Fitting a minibinder to an exposed hydrophobic patch on a DUF4265 protein

A site made of exposed aromatic and aliphatic side chains, glycine-rich backbone and scattered charges poses an awkward chemical problem: a binder has to cover the greasy surface without burying polar groups that it cannot satisfy. That was the situation on the DUF4265 domain-containing protein from Paenibacillus faecis, the target of a 94-residue minibinder. Every structure and outcome here reflects a model's prediction of the interface, and none was measured at the bench.

Target sequence: MRTCEVGQSGVRTIKKSDQIQLCFDDKGGEVEVLDVVFIDEDTVALEENPIFNDQVSYGDIVRVKKVKEVYYYIETIKKSELIKLSWLLSKEVSESQELENLKDKVTKNAGRCERVFGGLLLLNIPKKFEQEIIREMKIILNTEG

Starting binder: SLQQAVAKQLPTILRDLGFDVSKLKKAPFPDFSKVDKKEFEKNGKKLEAKDVKGELYKDGTLEIEKDTKDFYLYVKLDKDGVKLGAEYIDKRLQ

Here is the predicted structure of the unmutated complex.
């Protein structure tokens, strides 16, 4: 693991990743600010899911080209083995013990959990767990009533 | 699946309705009651874009409909972005 103590602009205390502007079109209009880890100057691993772009997701390794302050997406070198699942949660589910248990299971099994806009839950999980997680989530969602 | 369809559409819908999604993502819980209301009051609390309609209530509740040739989507969110209701109909399976 390489630390960013002498990163692009100085000392980075706790983060090993960098935040970049990643553009997905030729003209600079589709830009998202994303956390990444540089593998080399032209290659990054995504450390978060894009908000709008669905060509890439957390854990993908992508080739980029820096032009001034913006990195342009060129191609995906390697797709992550993780799949992305999402749900829109009610308050009851979002505060439930059952959901906390599911999130712990995901994290313990090399997955990732993220909440966006309060109610939107994103999971990145190994494909082999897909059906189990979907089934468990369906059960959790049925306890809303 | 239903949950994937709704969740995948929501960021684009919010952007199309005029919300600053980048700002909303950075807040753990949005507060729709604090959105700049000048456009809402000018347009009578209704938001429109291609295939998408929204209504923002005074308490921050946000109702959304997206109706395309392929699907119908309804979502109701409270001011903090949690689901109060949702519906998805895949018209290709009808």
């Amino acid at each position: 693991m390489r630390t960013c103590e002498v990163g692009q602009s100085g000392v980075r205390t706790i983060k090993k990743s960098d935040q970049i502007q990643l553009c997905f079109d030729d003209k600079g209009g589709e830009v998202e600010v994303l956390d990444v880890v540089f593998i080399d100057e032209d290659t990054v691993a995504l450390e978060e899911n894009p908000i709008f772009n669905d060509q890439v997701s957390y854990g993908d390794i992508v080739r980029v080209k820096k032009v001034k302050e913006v990195y342009y997406y060129i191609e995906t070198i390697k797709k992550s083995e993780l799949i992305k699942l999402s749900w829109l949660l009610s308050k009851e589910v979002s505060e439930s013990q059952e959901l906390e248990n599911l999130k712990d299971k995901v994290t313990k099994n090399a997955g990732r959990c993220e909440r966006v806009f309060g109610g939107l839950l994103l999971l990145n999980i190994p494909k082999k767990f897909e059906q189990e997680i979907i089934r468990e989530m369906k059960i959790i969602l049925n306890t809303e009533g | 699946s239903l949950q994937q369809a709704v969740a995948k559409q929501l960021p684009t819908i919010l952007r199309d309705l005029g919300f600053d999604v980048s700002k909303l993502k950075k807040a753990p819980f949005p507060d729709f009651s604090k959105v700049d209301k000048k456009e809402f009051e000018k347009n009578g609390k209704k938001l429109e874009a291609k295939d998408v309609k929204g209504e923002l209530y005074k308490d921050g509740t946000l109702e959304i409909e997206k109706d395309t040739k392929d699907f119908y989507l309804y979502v109701k969110l409270d001011k903090d972005g949690v689901k109060l209701g949702a519906e998805y109909i895949d018209k290709r399976l009808q």

The binder's first two helices lay against the target's Ile51, Phe52 and Phe117, with the first reaching on to Trp87 and Leu88. A later binder loop made backbone hydrogen bonds to the target's Gly119 and Leu89. Each variant carried mutations in the binder and was compared with the parent, meaning the best design so far.

Lys83Leu changed a loop lysine that touched the target's Leu88 and Leu89, hydrogen-bonded to their backbone and formed a salt bridge with Glu144. The variant was predicted to bind more loosely than the parent. Leucine kept the Leu88 contact and the backbone bond to Leu89, but lost the polar side-chain interactions, which probably mattered in this parent.

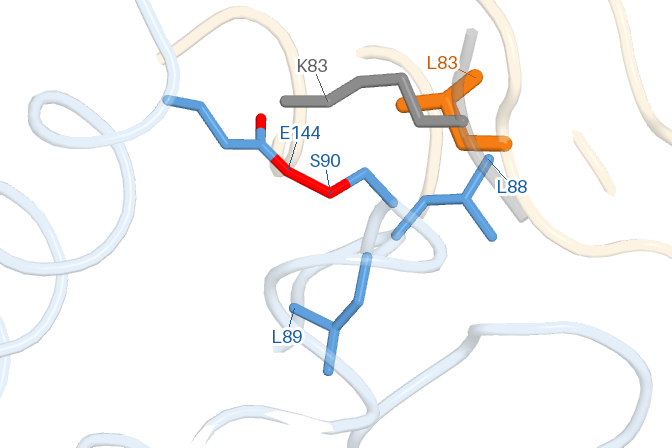
Lys83Leu beside the target's Leu88, Leu89, Ser90 and Glu144, with the old side chain gray, the new one orange and target residues blue. Throughout, dashed lines are the polar contacts of just the one model drawn; a bond that most other predictions lack is treated as absent in the text.

Pro11Trp/Leu24Asp altered a helix 1 proline resting on the target's Ile51, Phe52 and Phe117, and a helix 2 leucine that also met Phe117. The pair was expected to lower affinity sharply, and the binder could no longer be placed reliably. Either a bulky indole or a carboxylate against this hydrophobic patch could have been responsible.

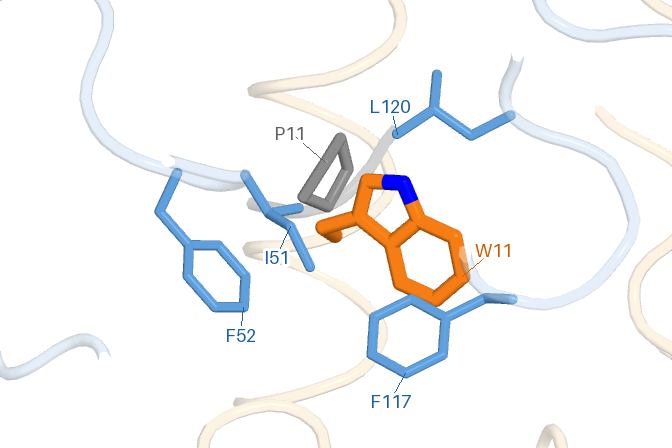
Pro11Trp with the target's Ile51, Phe52, Phe117 and Leu120.

Leu77Phe/Lys83Arg enlarged two residues that touched the target's Leu88, one from strand 3 and the other the salt-bridging lysine. The computed verdict was strongly unfavorable, with no trustworthy binding mode. Both mutations preserved chemical class, so crowding is a possibility, though their effects could not be separated.

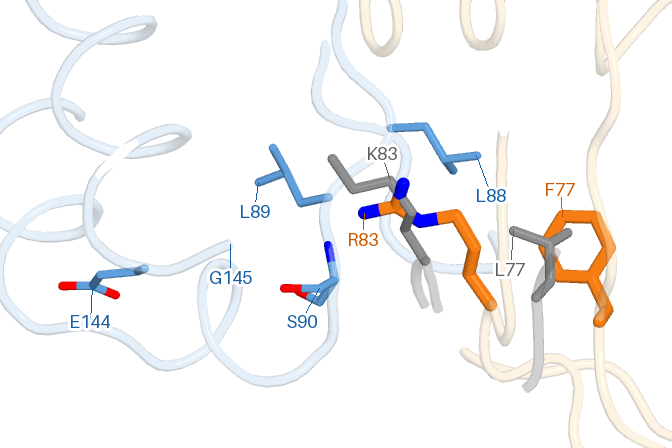
Leu77Phe/Lys83Arg near the target's Leu88, Leu89, Ser90, Glu144 and Gly145.

Arg15Leu replaced a helix 1 arginine lying against the target's Phe52. With leucine there, predicted affinity fell steeply and the docking became uncertain. Arginine can spread its flat guanidinium over an aromatic ring while staying partly solvated, which a short, branched side chain may have been unable to imitate.

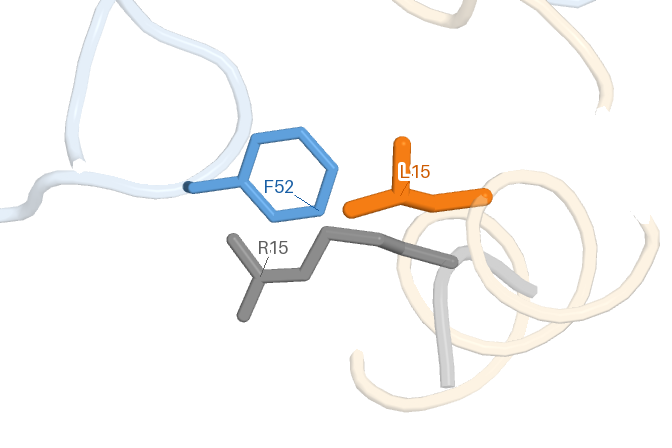
Arg15Leu and the target's Phe52.

Leu77Lys put a charge where the strand 3 leucine had touched the target's Leu88. In the model, this severely impaired binding and left no dependable complex. The leucine may have supported the binder's own packing as well as the interface, a role for which lysine is poorly suited.

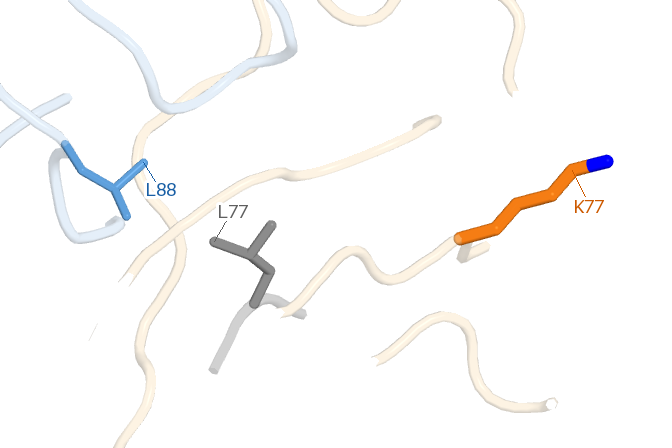
Leu77Lys superimposed on the parent's pose, with the target's Leu88.

Arg15Lys/Lys83Leu changed both the arginine on the target's Phe52 and the lysine paired with its Glu144. This variant was predicted to be a much weaker binder, with no settled placement. Lys83Leu alone had cost less, suggesting that positive charge at position 15 was not enough to replace arginine.

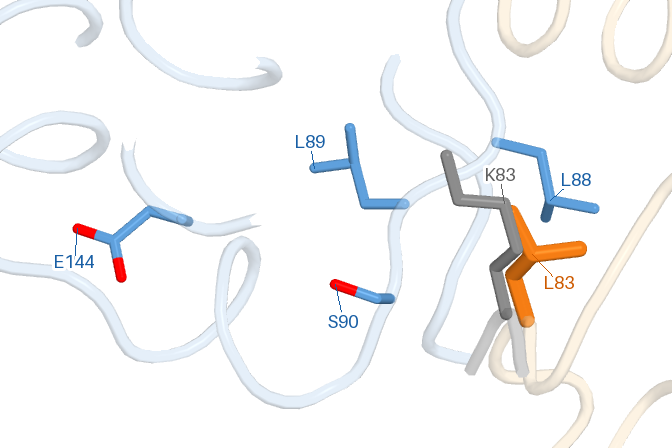
Lys83Leu, from the Arg15Lys/Lys83Leu variant, with the target's Leu88, Leu89, Ser90 and Glu144.

Gly81Ile added a side chain to the loop residue whose backbone bonded to the target's Gly119. Modelled binding was far looser, and no convincing arrangement emerged. Glycine permits close approach and backbone angles that a beta-branched residue resists, and this loop probably needed that freedom.

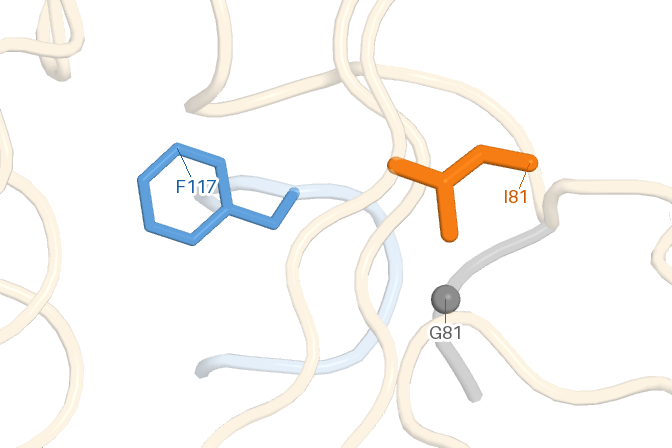
Gly81Ile superimposed on the parent's pose, with the target's Phe117.

Phe29Gln/Lys66Leu changed a loop phenylalanine touching the target's Gly118 and a strand 2 lysine with no persistent target contact. Together they were expected to reduce affinity greatly. The complex was too uncertain to supply contacts that would explain the loss or assign it to either mutation.

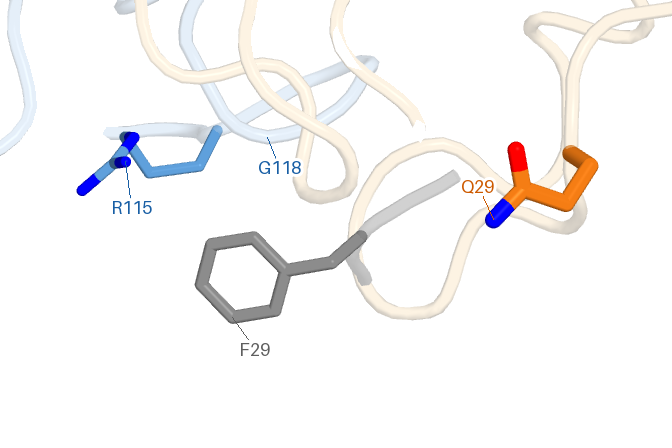
Phe29Gln superimposed on the parent's pose, with the target's Arg115 and Gly118.

Ser22Glu lengthened a helix 2 residue that only grazed the target's Ile51. The prediction was favorable, and this variant became the parent. Glutamate reached the target's Val33, although it also came near the like-charged Glu32. The added packing, perhaps helped by glutamate's greater helix propensity, apparently outweighed the repulsion.

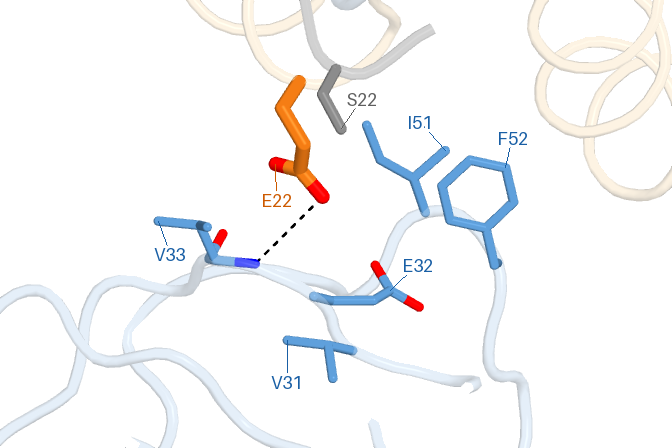
Ser22Glu among the target's Val31, Glu32, Val33, Ile51 and Phe52.

Val82Phe enlarged a loop residue that sat against the target's Ser90 and Lys91. Predicted affinity dropped a long way. The binder shifted, with the new ring meeting the target's Leu88, Gly119 and Leu120, and the binder's Phe29 moving onto Lys91. Its Glu22 and Lys25 both lost hold of the target's Val33. In this parent, the ring seemed to fit only by displacing the rest of the interface.

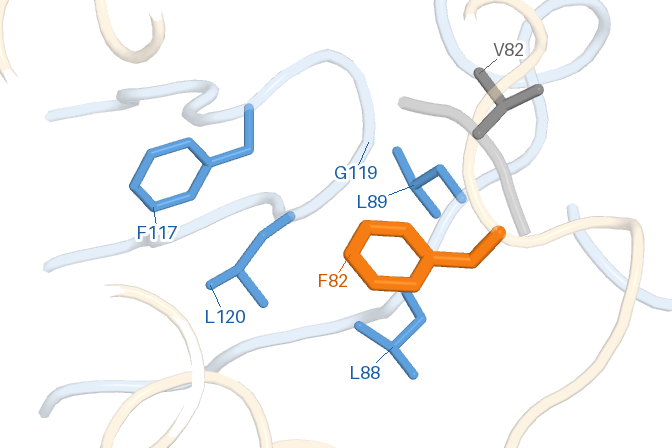
Val82Phe with the old binder superimposed on the new pose, showing the target's Leu88, Leu89, Phe117, Gly119 and Leu120.

Phe29Gln, this time alone, removed the ring that touched the target's Gly118. It improved modelled binding and was carried forward alongside Ser22Glu. Glutamine made no lasting target contact, but the binder's neighboring Pro30 now met Gly118, so the loop may have settled better without the ring. The earlier loss with Phe29Gln/Lys66Leu therefore probably reflected Lys66Leu or the different parent.

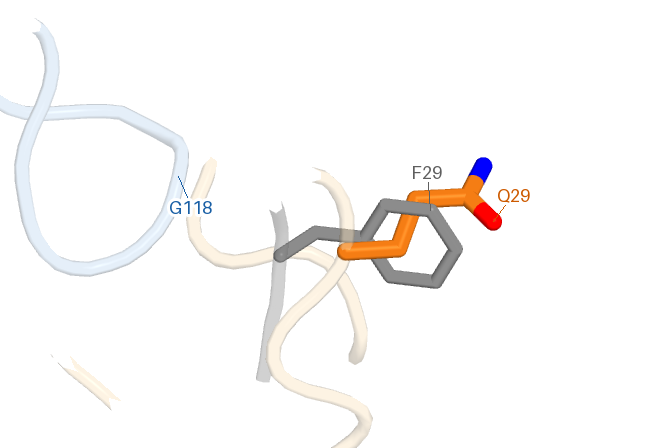
Phe29Gln beside the target's Gly118.

Leu14Met exchanged a helix 1 leucine on the target's Phe117 for a more flexible hydrophobe. The variant was computed to be a weaker binder. Methionine still touched Phe117, and the binder's Leu10 joined it there, so the contacts did not explain the decline. Leucine's branched shape may simply have fitted better.

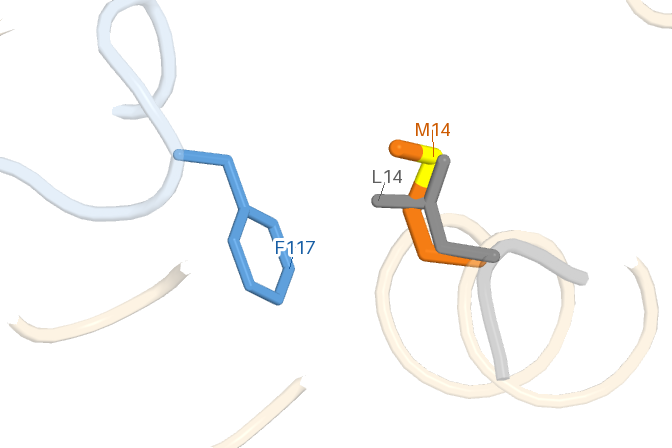
Leu14Met against the target's Phe117.

Leu14Met/Asp80Lys combined that change at the Phe117 contact with a charge reversal at a loop aspartate that skimmed the target's Phe117, Gly118 and Gly119. Binding was predicted to be much looser. Methionine no longer held Phe117 steadily, the binder's Pro30 left Gly118, and lysine remained peripheral. The drop exceeded that of Leu14Met alone, suggesting that the positive charge added harm in this combination.

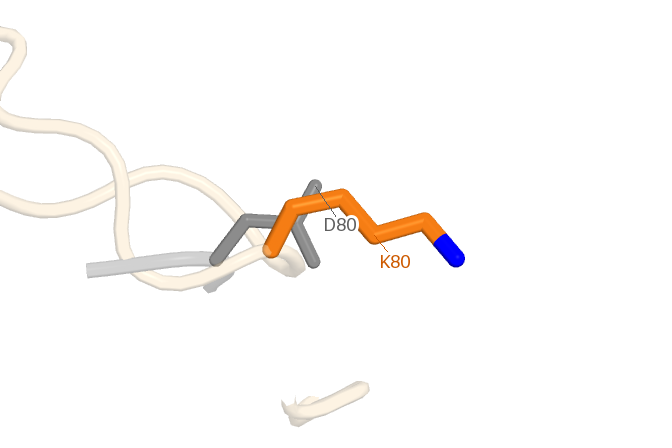
Asp80Lys, with no target residue near enough to be drawn.

Pro11Leu enlarged the proline seated on the target's Ile51, Phe52 and Phe117. It was expected to lower affinity substantially. Leucine kept Ile51 and Phe117 and reached Val116 and Leu120, but lost Phe52, while the binder's Val21 and Lys25 came away from Phe117. The extra bulk seemed to disturb the seating of helix 2.

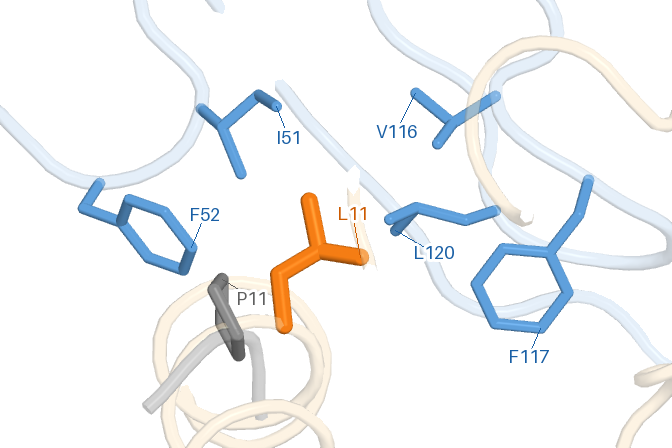
Pro11Leu among the target's Ile51, Phe52, Val116, Phe117 and Leu120.

Val82Phe/Lys83Leu changed adjacent loop residues. In this parent, the valine touched the target's Lys91, and the lysine touched Leu88 and Ser90 and made the backbone bond to Leu89. The computed verdict was favorable, and both mutations entered the parent. Phenylalanine spread across the target's Ser90, Lys91, Ser94, Arg115, Gly118 and Gly119, while leucine lay against Leu88 and Leu89 and preserved the backbone bond. The binder's Gln3 gained packing with the target's Leu88 and Leu141, although its Lys8 lost a salt bridge to Asp54.

Each mutation had lowered predicted affinity alone, but in earlier parents. By now the lysine had no Glu144 salt bridge to lose, and Phe29Gln had removed a ring that might have competed for space. The gain could have come from the pairing, the changed background or both.

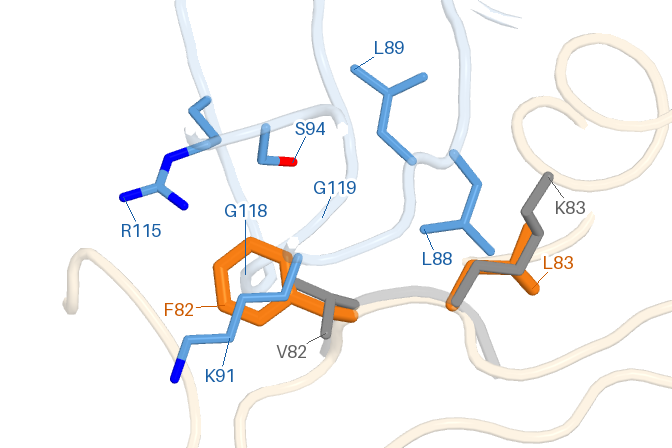
Val82Phe/Lys83Leu with the target's Leu88, Leu89, Lys91, Ser94, Arg115, Gly118 and Gly119.

Pro11Leu/Lys45Glu altered the proline on the target's Ile51, Phe52 and Phe117, together with a helix 3 lysine that made no regular target contact. Predicted affinity fell. Leucine again traded Phe52 for Leu120, and glutamate stayed off the interface. The binder's Lys25 gained a salt bridge to the target's Glu114, but it and Glu22 lost Val33, suggesting that helix 2 had been nudged aside.

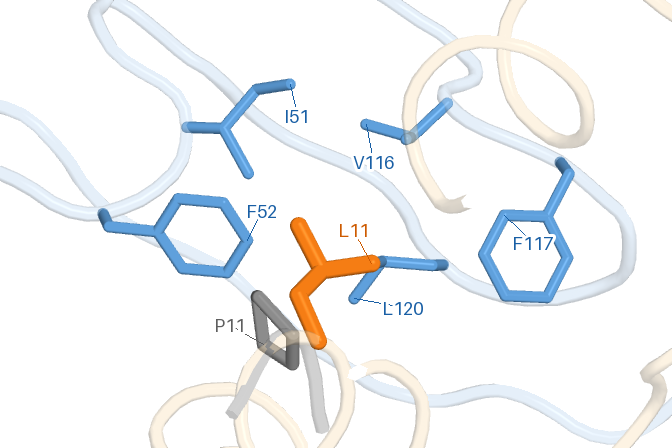
Pro11Leu, from the Pro11Leu/Lys45Glu variant, with the target's Ile51, Phe52, Val116, Phe117 and Leu120.

Pro11Leu alone replaced the same proline, on the same hydrophobic cluster, in the current parent. It impaired modelled binding. Leucine retained all the proline's partners and added the target's Leu120, yet helix 2 again lost Val33 and the binder's Phe82 lost the target's Arg115. Lys45Glu was thus not needed for a decline, and the local gain apparently came at a cost elsewhere.

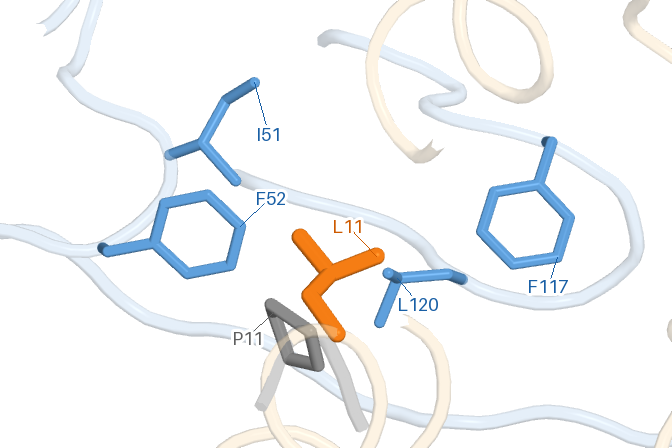
Pro11Leu with the target's Ile51, Phe52, Phe117 and Leu120.

Pro11Met offered the target's Ile51, Phe52 and Phe117 a long, unbranched side chain in place of proline. This variant was predicted to be a weaker binder. Methionine kept those contacts and reached Leu120, but the binder's Leu24 left Phe117 and its Phe82 left Arg115. Like the other substitutions here, it suggested that a compact residue let the surrounding contacts close more effectively.

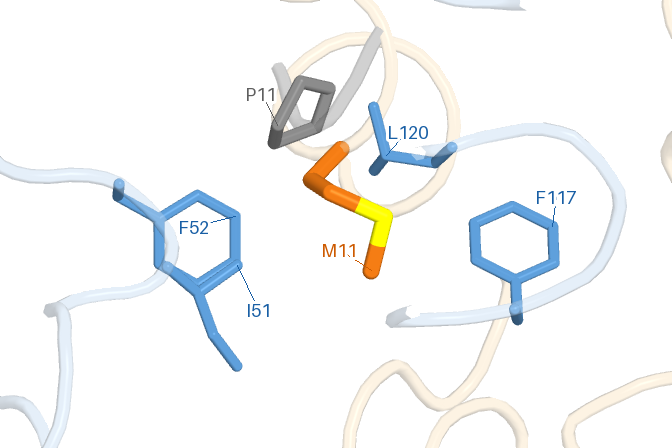
Pro11Met with the target's Ile51, Phe52, Phe117 and Leu120.

Asp80Asn neutralized the loop aspartate, which made only glancing contact with the target's Lys91, Phe117 and Gly118. Computed binding was on par with the parent, and the mutation was not retained. Asparagine still brushed Phe117 and Gly118, so the negative charge itself appeared dispensable.

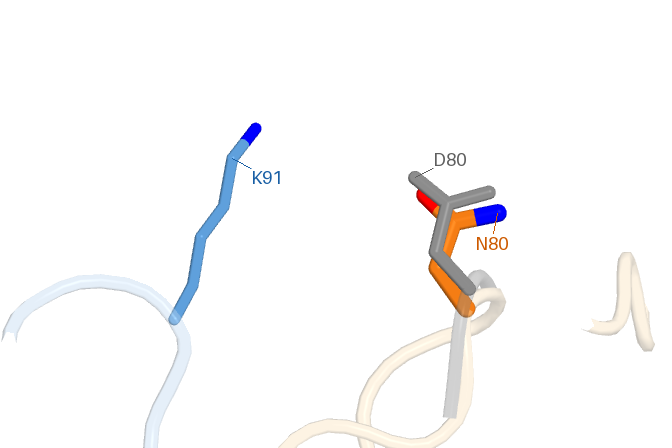
Asp80Asn near the target's Lys91.

The best design overall was Ser22Glu/Phe29Gln/Val82Phe/Lys83Leu. It was predicted to bind far better than the starting design, with a confidently modelled interface.

Final binder: SLQQAVAKQLPTILRDLGFDVEKLKKAPQPDFSKVDKKEFEKNGKKLEAKDVKGELYKDGTLEIEKDTKDFYLYVKLDKDGFLLGAEYIDKRLQ

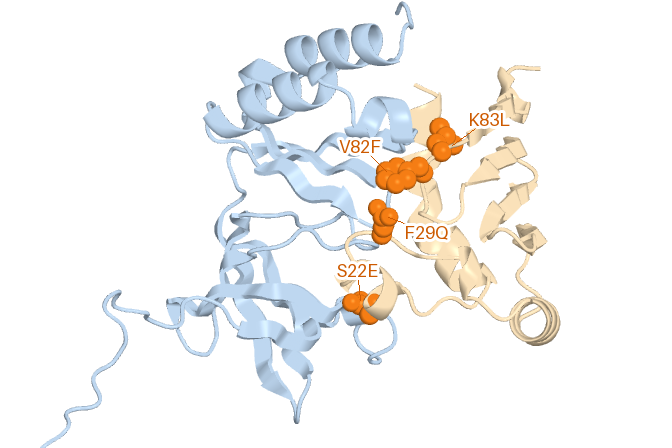
The whole final complex, with the target pale blue, the binder pale orange and the side chains that differ from the start as orange spheres.

The predictions favored a close, shape-matched cover for the target's Ile51, Phe52 and Phe117. On the binder, that meant compact Pro11, branched Leu14 and Arg15 against Phe52, supported by the hydrophobic Val21, Leu24 and Pro30. Glu22 extended the interface to the target's Val33, and Lys25 paired with its Glu48. Around the target's Trp87 and Leu88, the start of helix 1 supplied the packing. In the binder's late loop, the predictions favored Gly81 and intact backbone bonds to the target's Gly119 and Leu89, with aromatic Phe82 and aliphatic Leu83 introduced together in a background carrying polar Gln29. Position 80 accepted either aspartate or asparagine.

They argued against extra bulk at binder positions 11 and 81, methionine at 14, replacing Arg15, lysine at 77 and probably lysine at 80. Above all, they favored side chains that added contact while leaving the rest of the binder seated, and a mutation's predicted value could change with its neighbors.